User: The target is a nitrogen fixation protein from Hyphomicrobiales, and the binder is a nanobody.

Target sequence: MRVAVASDDFLNVTGHAGKAVRFLVYEAEANVPPREVGRLDLAADLTIHEFRCDGPHPLFGMRAVIAGSAGAGFVRRLAEHGVETAITAERDPATAVSHWAAGTLAPPGPHDHEGGCGCNCG

Starting nanobody: QVQLQESGGGLVQAGGSLRLSCAASGYTVDDLIVGWYRQAPGKEREFVAAIAYDDRTRYADSVKGRFTISRDNAKNTVYLQMNSLKPEDTAVYYCAAVPEFGTPKSYWGQGTQVTVSS

Where do they meet?

Reply: The site spans the target's strand residues Arg2, Val25 and Val37 to Asp41, a loop and helix from Asp54 to Arg63, and a patch around His81. All three CDRs and some framework residues take part. Numbering runs sequentially along each chain, not by an antibody scheme. Every structure and outcome here is computed rather than measured, and may be mistaken.

User: The first trial is F101Y, in CDR3. What happens?

Reply: It is predicted to be harmless, with no gain. Phe101 rests on the target's Arg2, Val25, Val37 and Gly38, while tyrosine touches Val25, Gly38 and Arg39. The added hydroxyl seems to offer nothing useful, and the starting design remains the incumbent, the best so far.

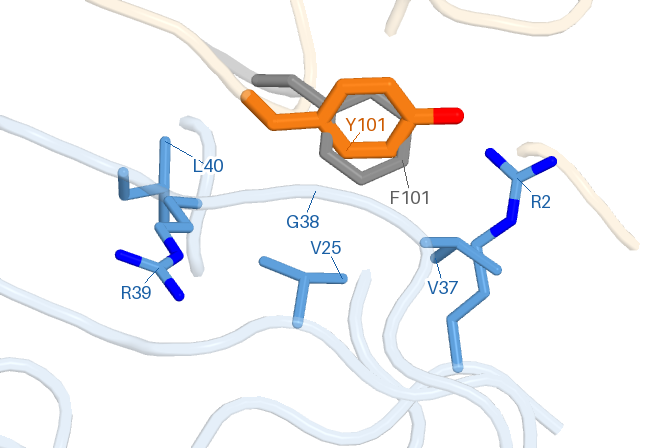
F101Y beside target Arg2, Val25 and Val37 to Leu40, with the old side chain gray, the new one orange and target residues blue. Throughout, dashed lines are the polar contacts of just the one model drawn; the discussion ignores those that don't recur across predictions.

User: What about A97R, also in CDR3?

Reply: Predicted binding is weaker, so it is dropped. Ala97 only grazes target Pro56, and arginine finds no lasting partner. Nearby contacts shift, and binder Gly102 loses its backbone hydrogen bond to target Arg39, so the long, charged side chain may disturb the loop.

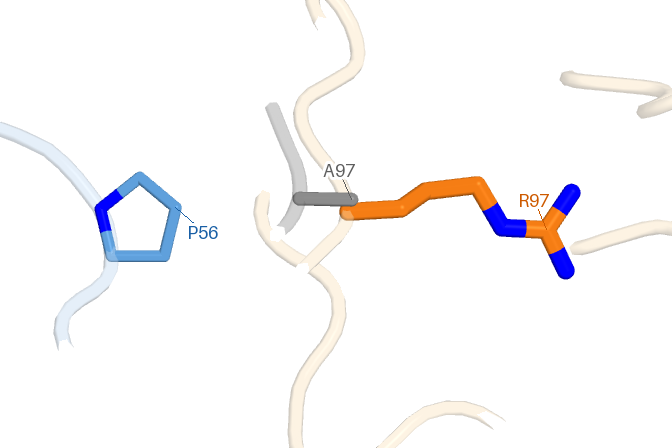
A97R beside target Pro56.

User: And S106Q, further along that loop?

Reply: The modelled interaction gets stronger. Serine hardly reaches target Pro56, whereas glutamine lies against Gly55 and Pro56 and hydrogen bonds to the Pro56 backbone. That extra reach apparently outweighs lost contacts with target Asp54 and His81. S106Q joins the incumbent.

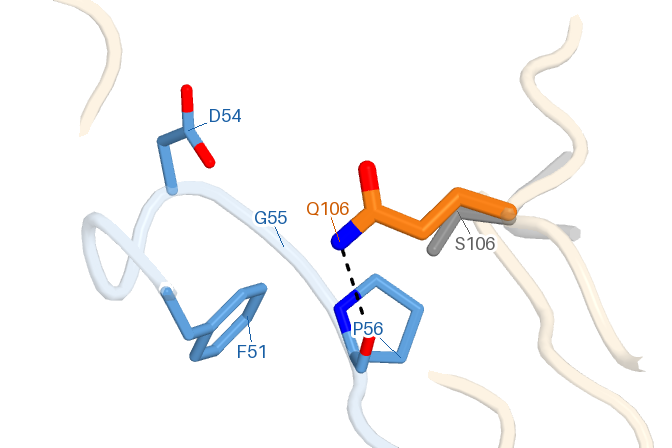
S106Q with target Phe51 and Asp54 to Pro56.

User: How does Y53N fare in CDR2?

Reply: Predicted binding is about the same, and the incumbent stays. Asparagine still touches target Arg2 but lacks tyrosine's hydrogen bond to its backbone, and binder Asp31 loses its salt bridge to that arginine. Neither link appears essential here.

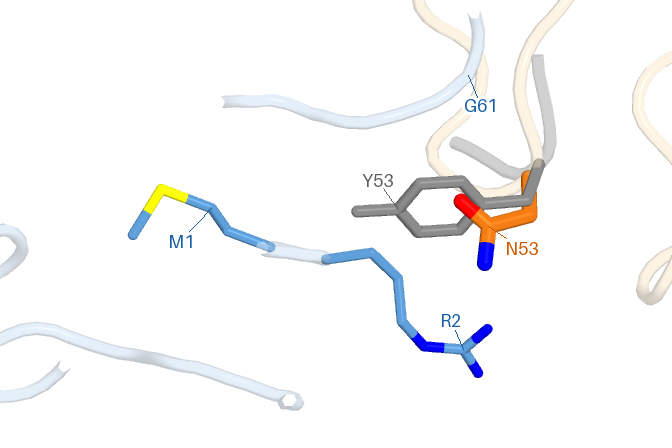
Y53N near target Met1, Arg2 and Gly61.

User: What if G102Y and Q106H come together in CDR3?

Reply: The pair is predicted to be very harmful and is discarded. Tyr102 keeps glycine's backbone hydrogen bonds to target Arg39 and Asp41. His106 keeps the bond to target Pro56 while trading contact with Gly55 for Phe51. Binder Thr103 leaves target Asp41, and binder Asp31 loses its salt bridge. This trial alone cannot divide the blame.

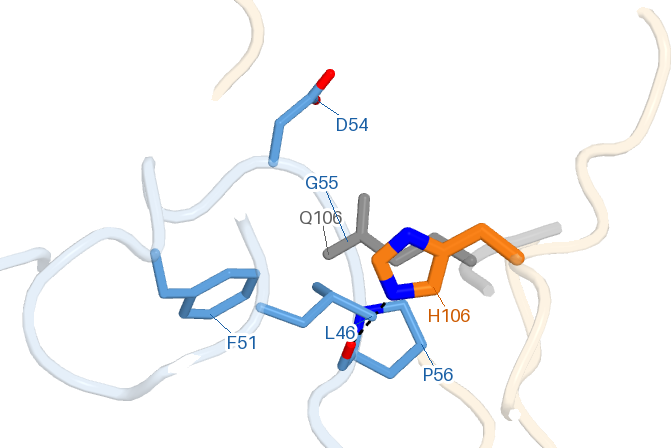
Q106H with target Leu46, Phe51 and Asp54 to Pro56.

User: And T103S with P104D, in the same loop?

Reply: The modelled interaction gets weaker, so neither is kept. Ser103 loses threonine's contact with target Asp41. Pro104 sits against target Leu40, Leu42 and Pro58, while aspartate meets Leu42 and Leu46 and bonds to the Ala43 backbone. Binder Gly102 also loses its bond to Asp41. A charge among leucines, or losing proline's rigidity, could be costly, though neither mutation is isolated.

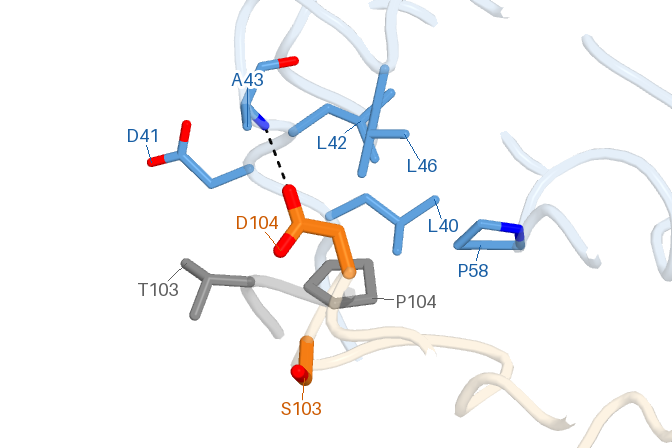
T103S and P104D with target Leu40 to Ala43, Leu46 and Pro58.

User: What does G102Y do alone?

Reply: It is predicted to be harmful, so glycine stays. The backbone bonds to target Arg39 and Asp41 survive, but the ring adds no packing, and binder Thr103 again leaves Asp41. Glycine's flexibility may let this stretch settle against the target strand. The earlier pair fares worse, suggesting that Q106H adds harm there.

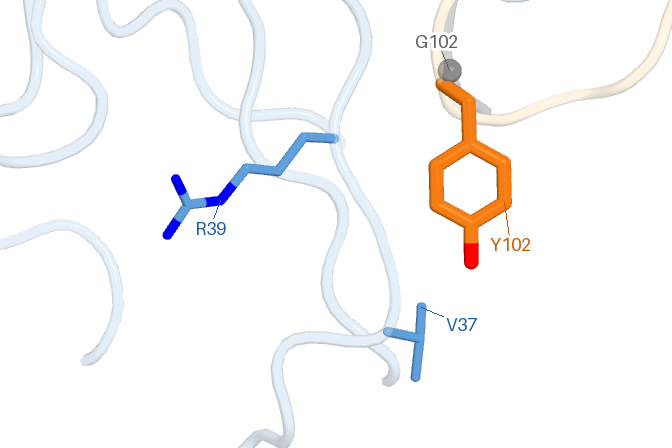
G102Y beside target Val37 and Arg39.

User: How about P104W?

Reply: Predicted binding is much weaker, and proline is retained. Tryptophan still touches target Leu42 and Pro58 but exchanges Leu40 for Leu46, while binder Gly102 and Thr103 lose their links to target Asp41. Both trials replacing proline break these links, which suggests that it shapes the loop in a way hydrophobic bulk cannot.

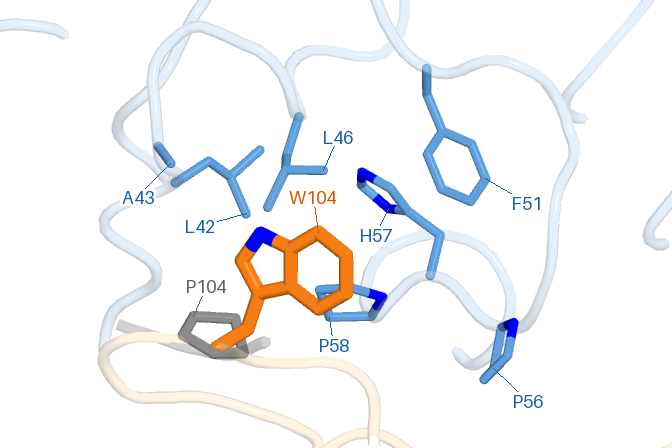
P104W among target Leu42, Leu46, Phe51 and Pro56 to Pro58.

User: What comes of A97M with F101V in CDR3?

Reply: Together they are predicted to be harmless, leaving the incumbent in place. Met97, like alanine, only brushes target Pro56. Val101 keeps target Val25 and Gly38 but gives up Arg2 and Val37. New contacts elsewhere with target Phe60 and Gly61 might compensate, or the ring may matter little.

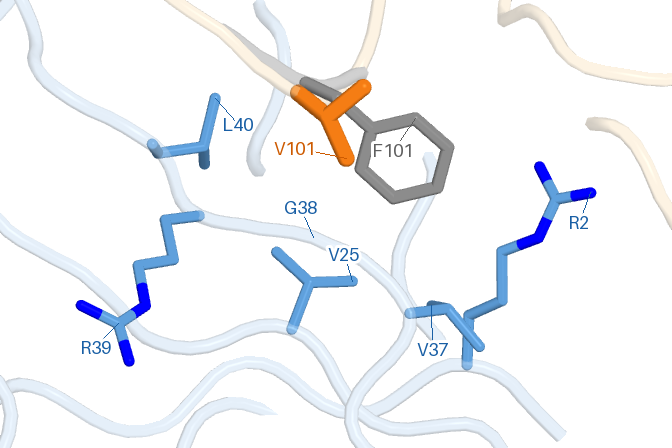
F101V with target Arg2, Val25 and Val37 to Leu40.

User: And Y53R in CDR2?

Reply: The modelled interaction hardly changes, so tyrosine stays. Arginine forms a salt bridge with target Glu27, but loses the backbone bond to target Arg2 and puts a positive charge beside it. These effects may cancel.

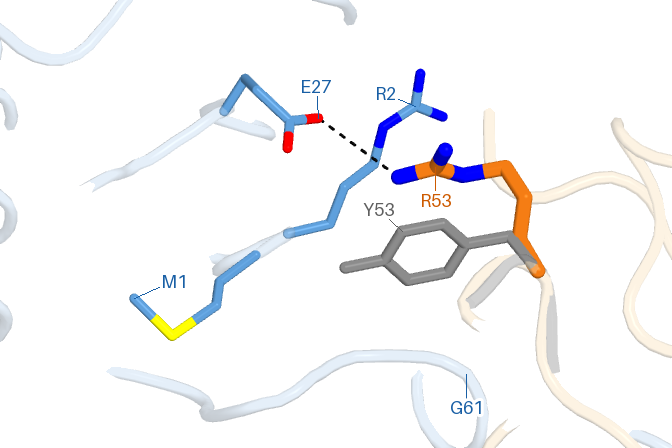
Y53R near target Met1, Arg2, Glu27 and Gly61.

User: What about R58K in CDR2 with E100L in CDR3?

Reply: Predicted binding is stronger, and both enter the incumbent. Lys58 still touches target His81, without arginine's bond to the Glu80 backbone. Leu100 gives up glutamate's salt bridge with target Arg2 and settles against Pro58 and Gly61, while the backbone of binder Asp30 gains a bond to Arg2. Nonpolar packing may be worth more than the salt bridge, but neither mutation can be credited alone.

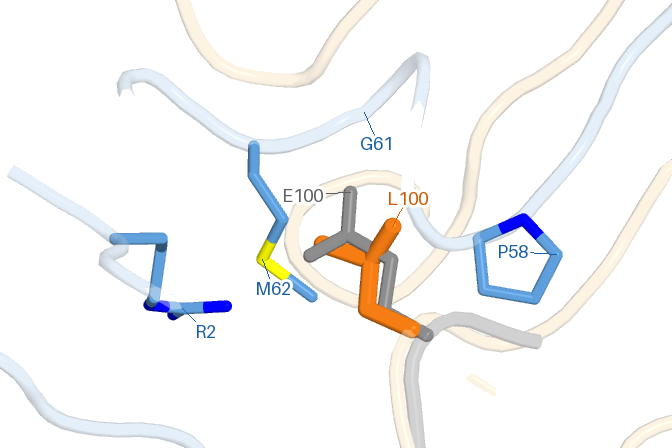
E100L with target Arg2, Pro58, Gly61 and Met62.

User: What does G35A do in CDR1?

Reply: It weakens the modelled interaction and is dropped. Glycine just reaches target Pro56, and alanine makes no stable contact. Binder Tyr37 loses its packing against Pro56, and binder Ile33 against His57, although other contacts form. The added methyl may displace its neighbours.

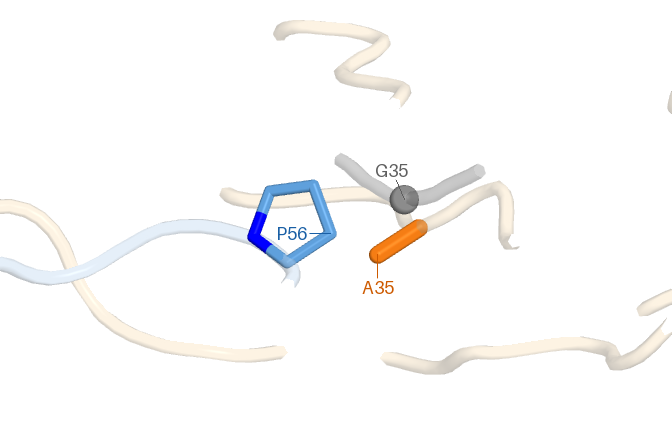
G35A beside target Pro56.

User: And I33Y, in the same loop?

Reply: This mutation is predicted to be helpful and is carried forward. Tyrosine keeps isoleucine's contacts with target Pro56, Phe60 and Gly61, though not His57. Binder Tyr37 and Lys58 gain hydrogen bonds to the backbones of target Gly55 and Glu80, respectively. The ring may seat the surrounding interface better, since its own contacts do not explain the gain.

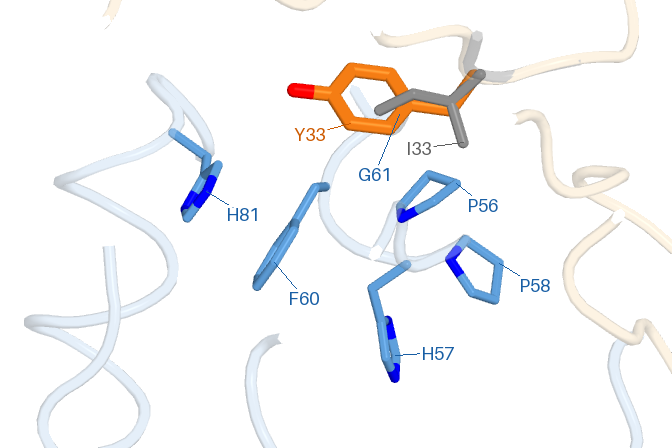
I33Y with target Pro56 to Pro58, Phe60, Gly61 and His81.

User: How does V98D fare in CDR3?

Reply: The modelled interaction gets far weaker, so valine stays. Both side chains touch target Pro56, His57 and Pro58, and aspartate even bonds to the His57 backbone. That bond probably cannot repay the cost of stripping water from a carboxylate between two prolines.

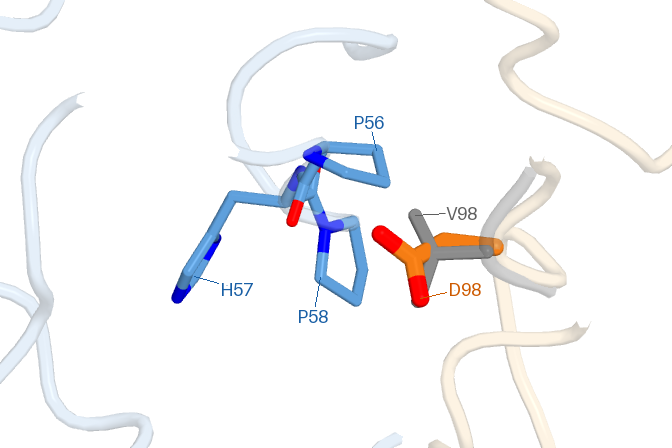
V98D against target Pro56, His57 and Pro58.

User: What about Y53W?

Reply: It is predicted to be harmful and is not kept. Tryptophan touches target Met1 and Arg2 as tyrosine does, without the backbone hydrogen bond. Asparagine and arginine lose that bond harmlessly in an earlier incumbent, so the larger ring may be the problem, but the contacts do not settle it.

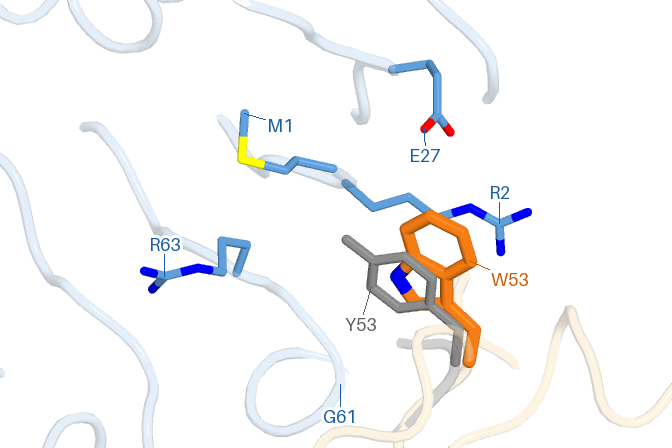
Y53W near target Met1, Arg2, Glu27 and Arg63.

User: And D30F in CDR1?

Reply: Predicted binding stays level, and the incumbent is unchanged. The hydrogen bond to target Arg2 comes from the binder's backbone and survives the swap. Phenylalanine also leans on Arg2, with no evident benefit.

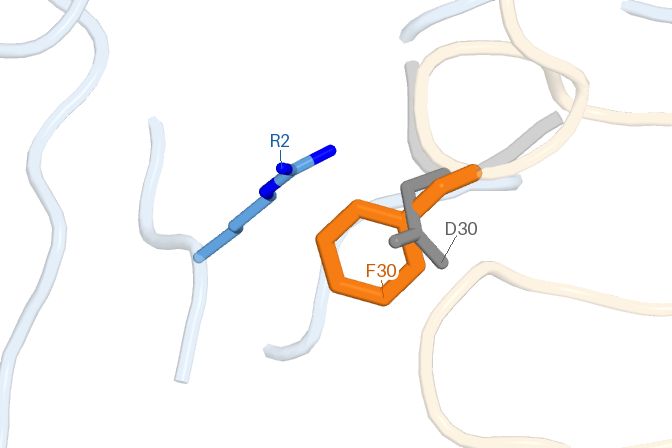
D30F beside target Arg2.

User: What happens with F101L?

Reply: It is predicted to be harmless, but is not adopted. Like valine, leucine keeps target Val25 and Gly38 while losing Arg2 and Val37, and binder Leu100 slips off target Met62. A smaller nonpolar group seems sufficient.

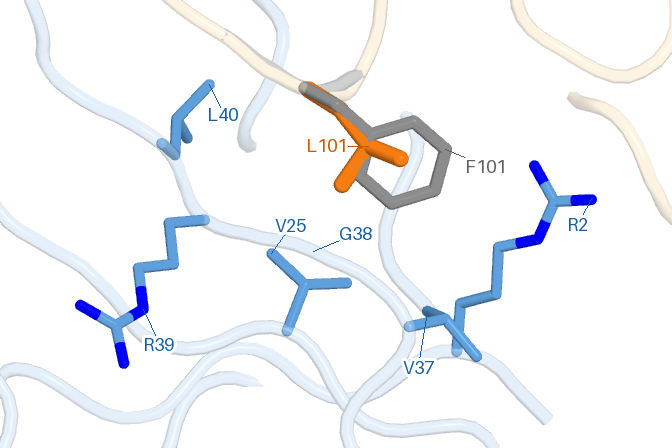
F101L with target Arg2, Val25 and Val37 to Leu40.

User: And F101S?

Reply: The modelled interaction is essentially unchanged, so the incumbent stands. Serine gives up phenylalanine's packing and only skims target Gly38, Arg39 and Leu40. Since even a small polar residue serves, this side chain probably contributes little, despite how well the ring appears to fit.

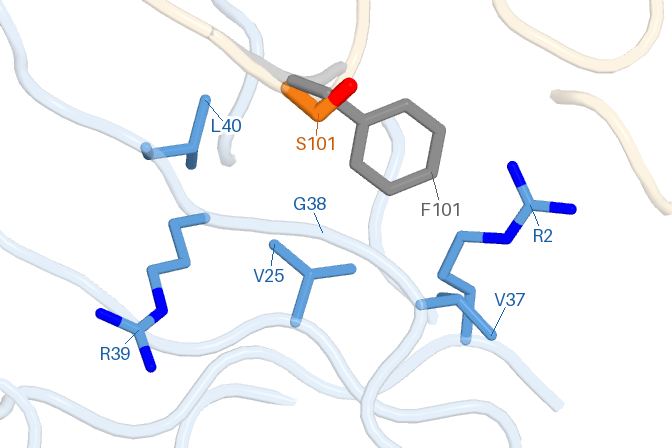
F101S with target Arg2, Val25 and Val37 to Leu40.

User: Which design is best overall?

Reply: The incumbent carrying I33Y, R58K, E100L and S106Q. Its predicted binding is much stronger than the starting nanobody's, and its interface is modelled with confidence.

Final sequence: QVQLQESGGGLVQAGGSLRLSCAASGYTVDDLYVGWYRQAPGKEREFVAAIAYDDRTKYADSVKGRFTISRDNAKNTVYLQMNSLKPEDTAVYYCAAVPLFGTPKQYWGQGTQVTVSS

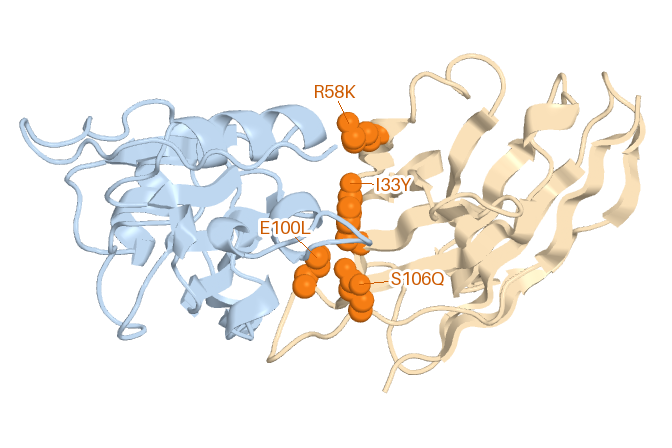
The whole final complex, with the target pale blue, the binder pale orange and side chains that differ from the start as orange spheres.

User: What does this target want from a binder?

Reply: The predictions favor uncharged side chains covering the target's Gly55 to Gly61 stretch. On the binder, that means an aromatic Tyr33, a nonpolar Val98 and a Gln106 long enough to hydrogen bond to the target backbone. Leu100 covers this stretch too, though its support comes only in combination with Lys58. They also favor Gly102 and Pro104, which appear to hold CDR3 against the target strand at Arg39 to Asp41.

Binder position 101 tolerates varied side chains, position 30 accepts phenylalanine, and position 53 accepts asparagine or arginine but does worse with tryptophan. The changes to avoid are a negative charge at 98, arginine at 97, added bulk at Gly35 or Gly102, and replacing Pro104. A new hydrogen bond is not enough to improve predicted binding when the side chain making it suits its surroundings poorly.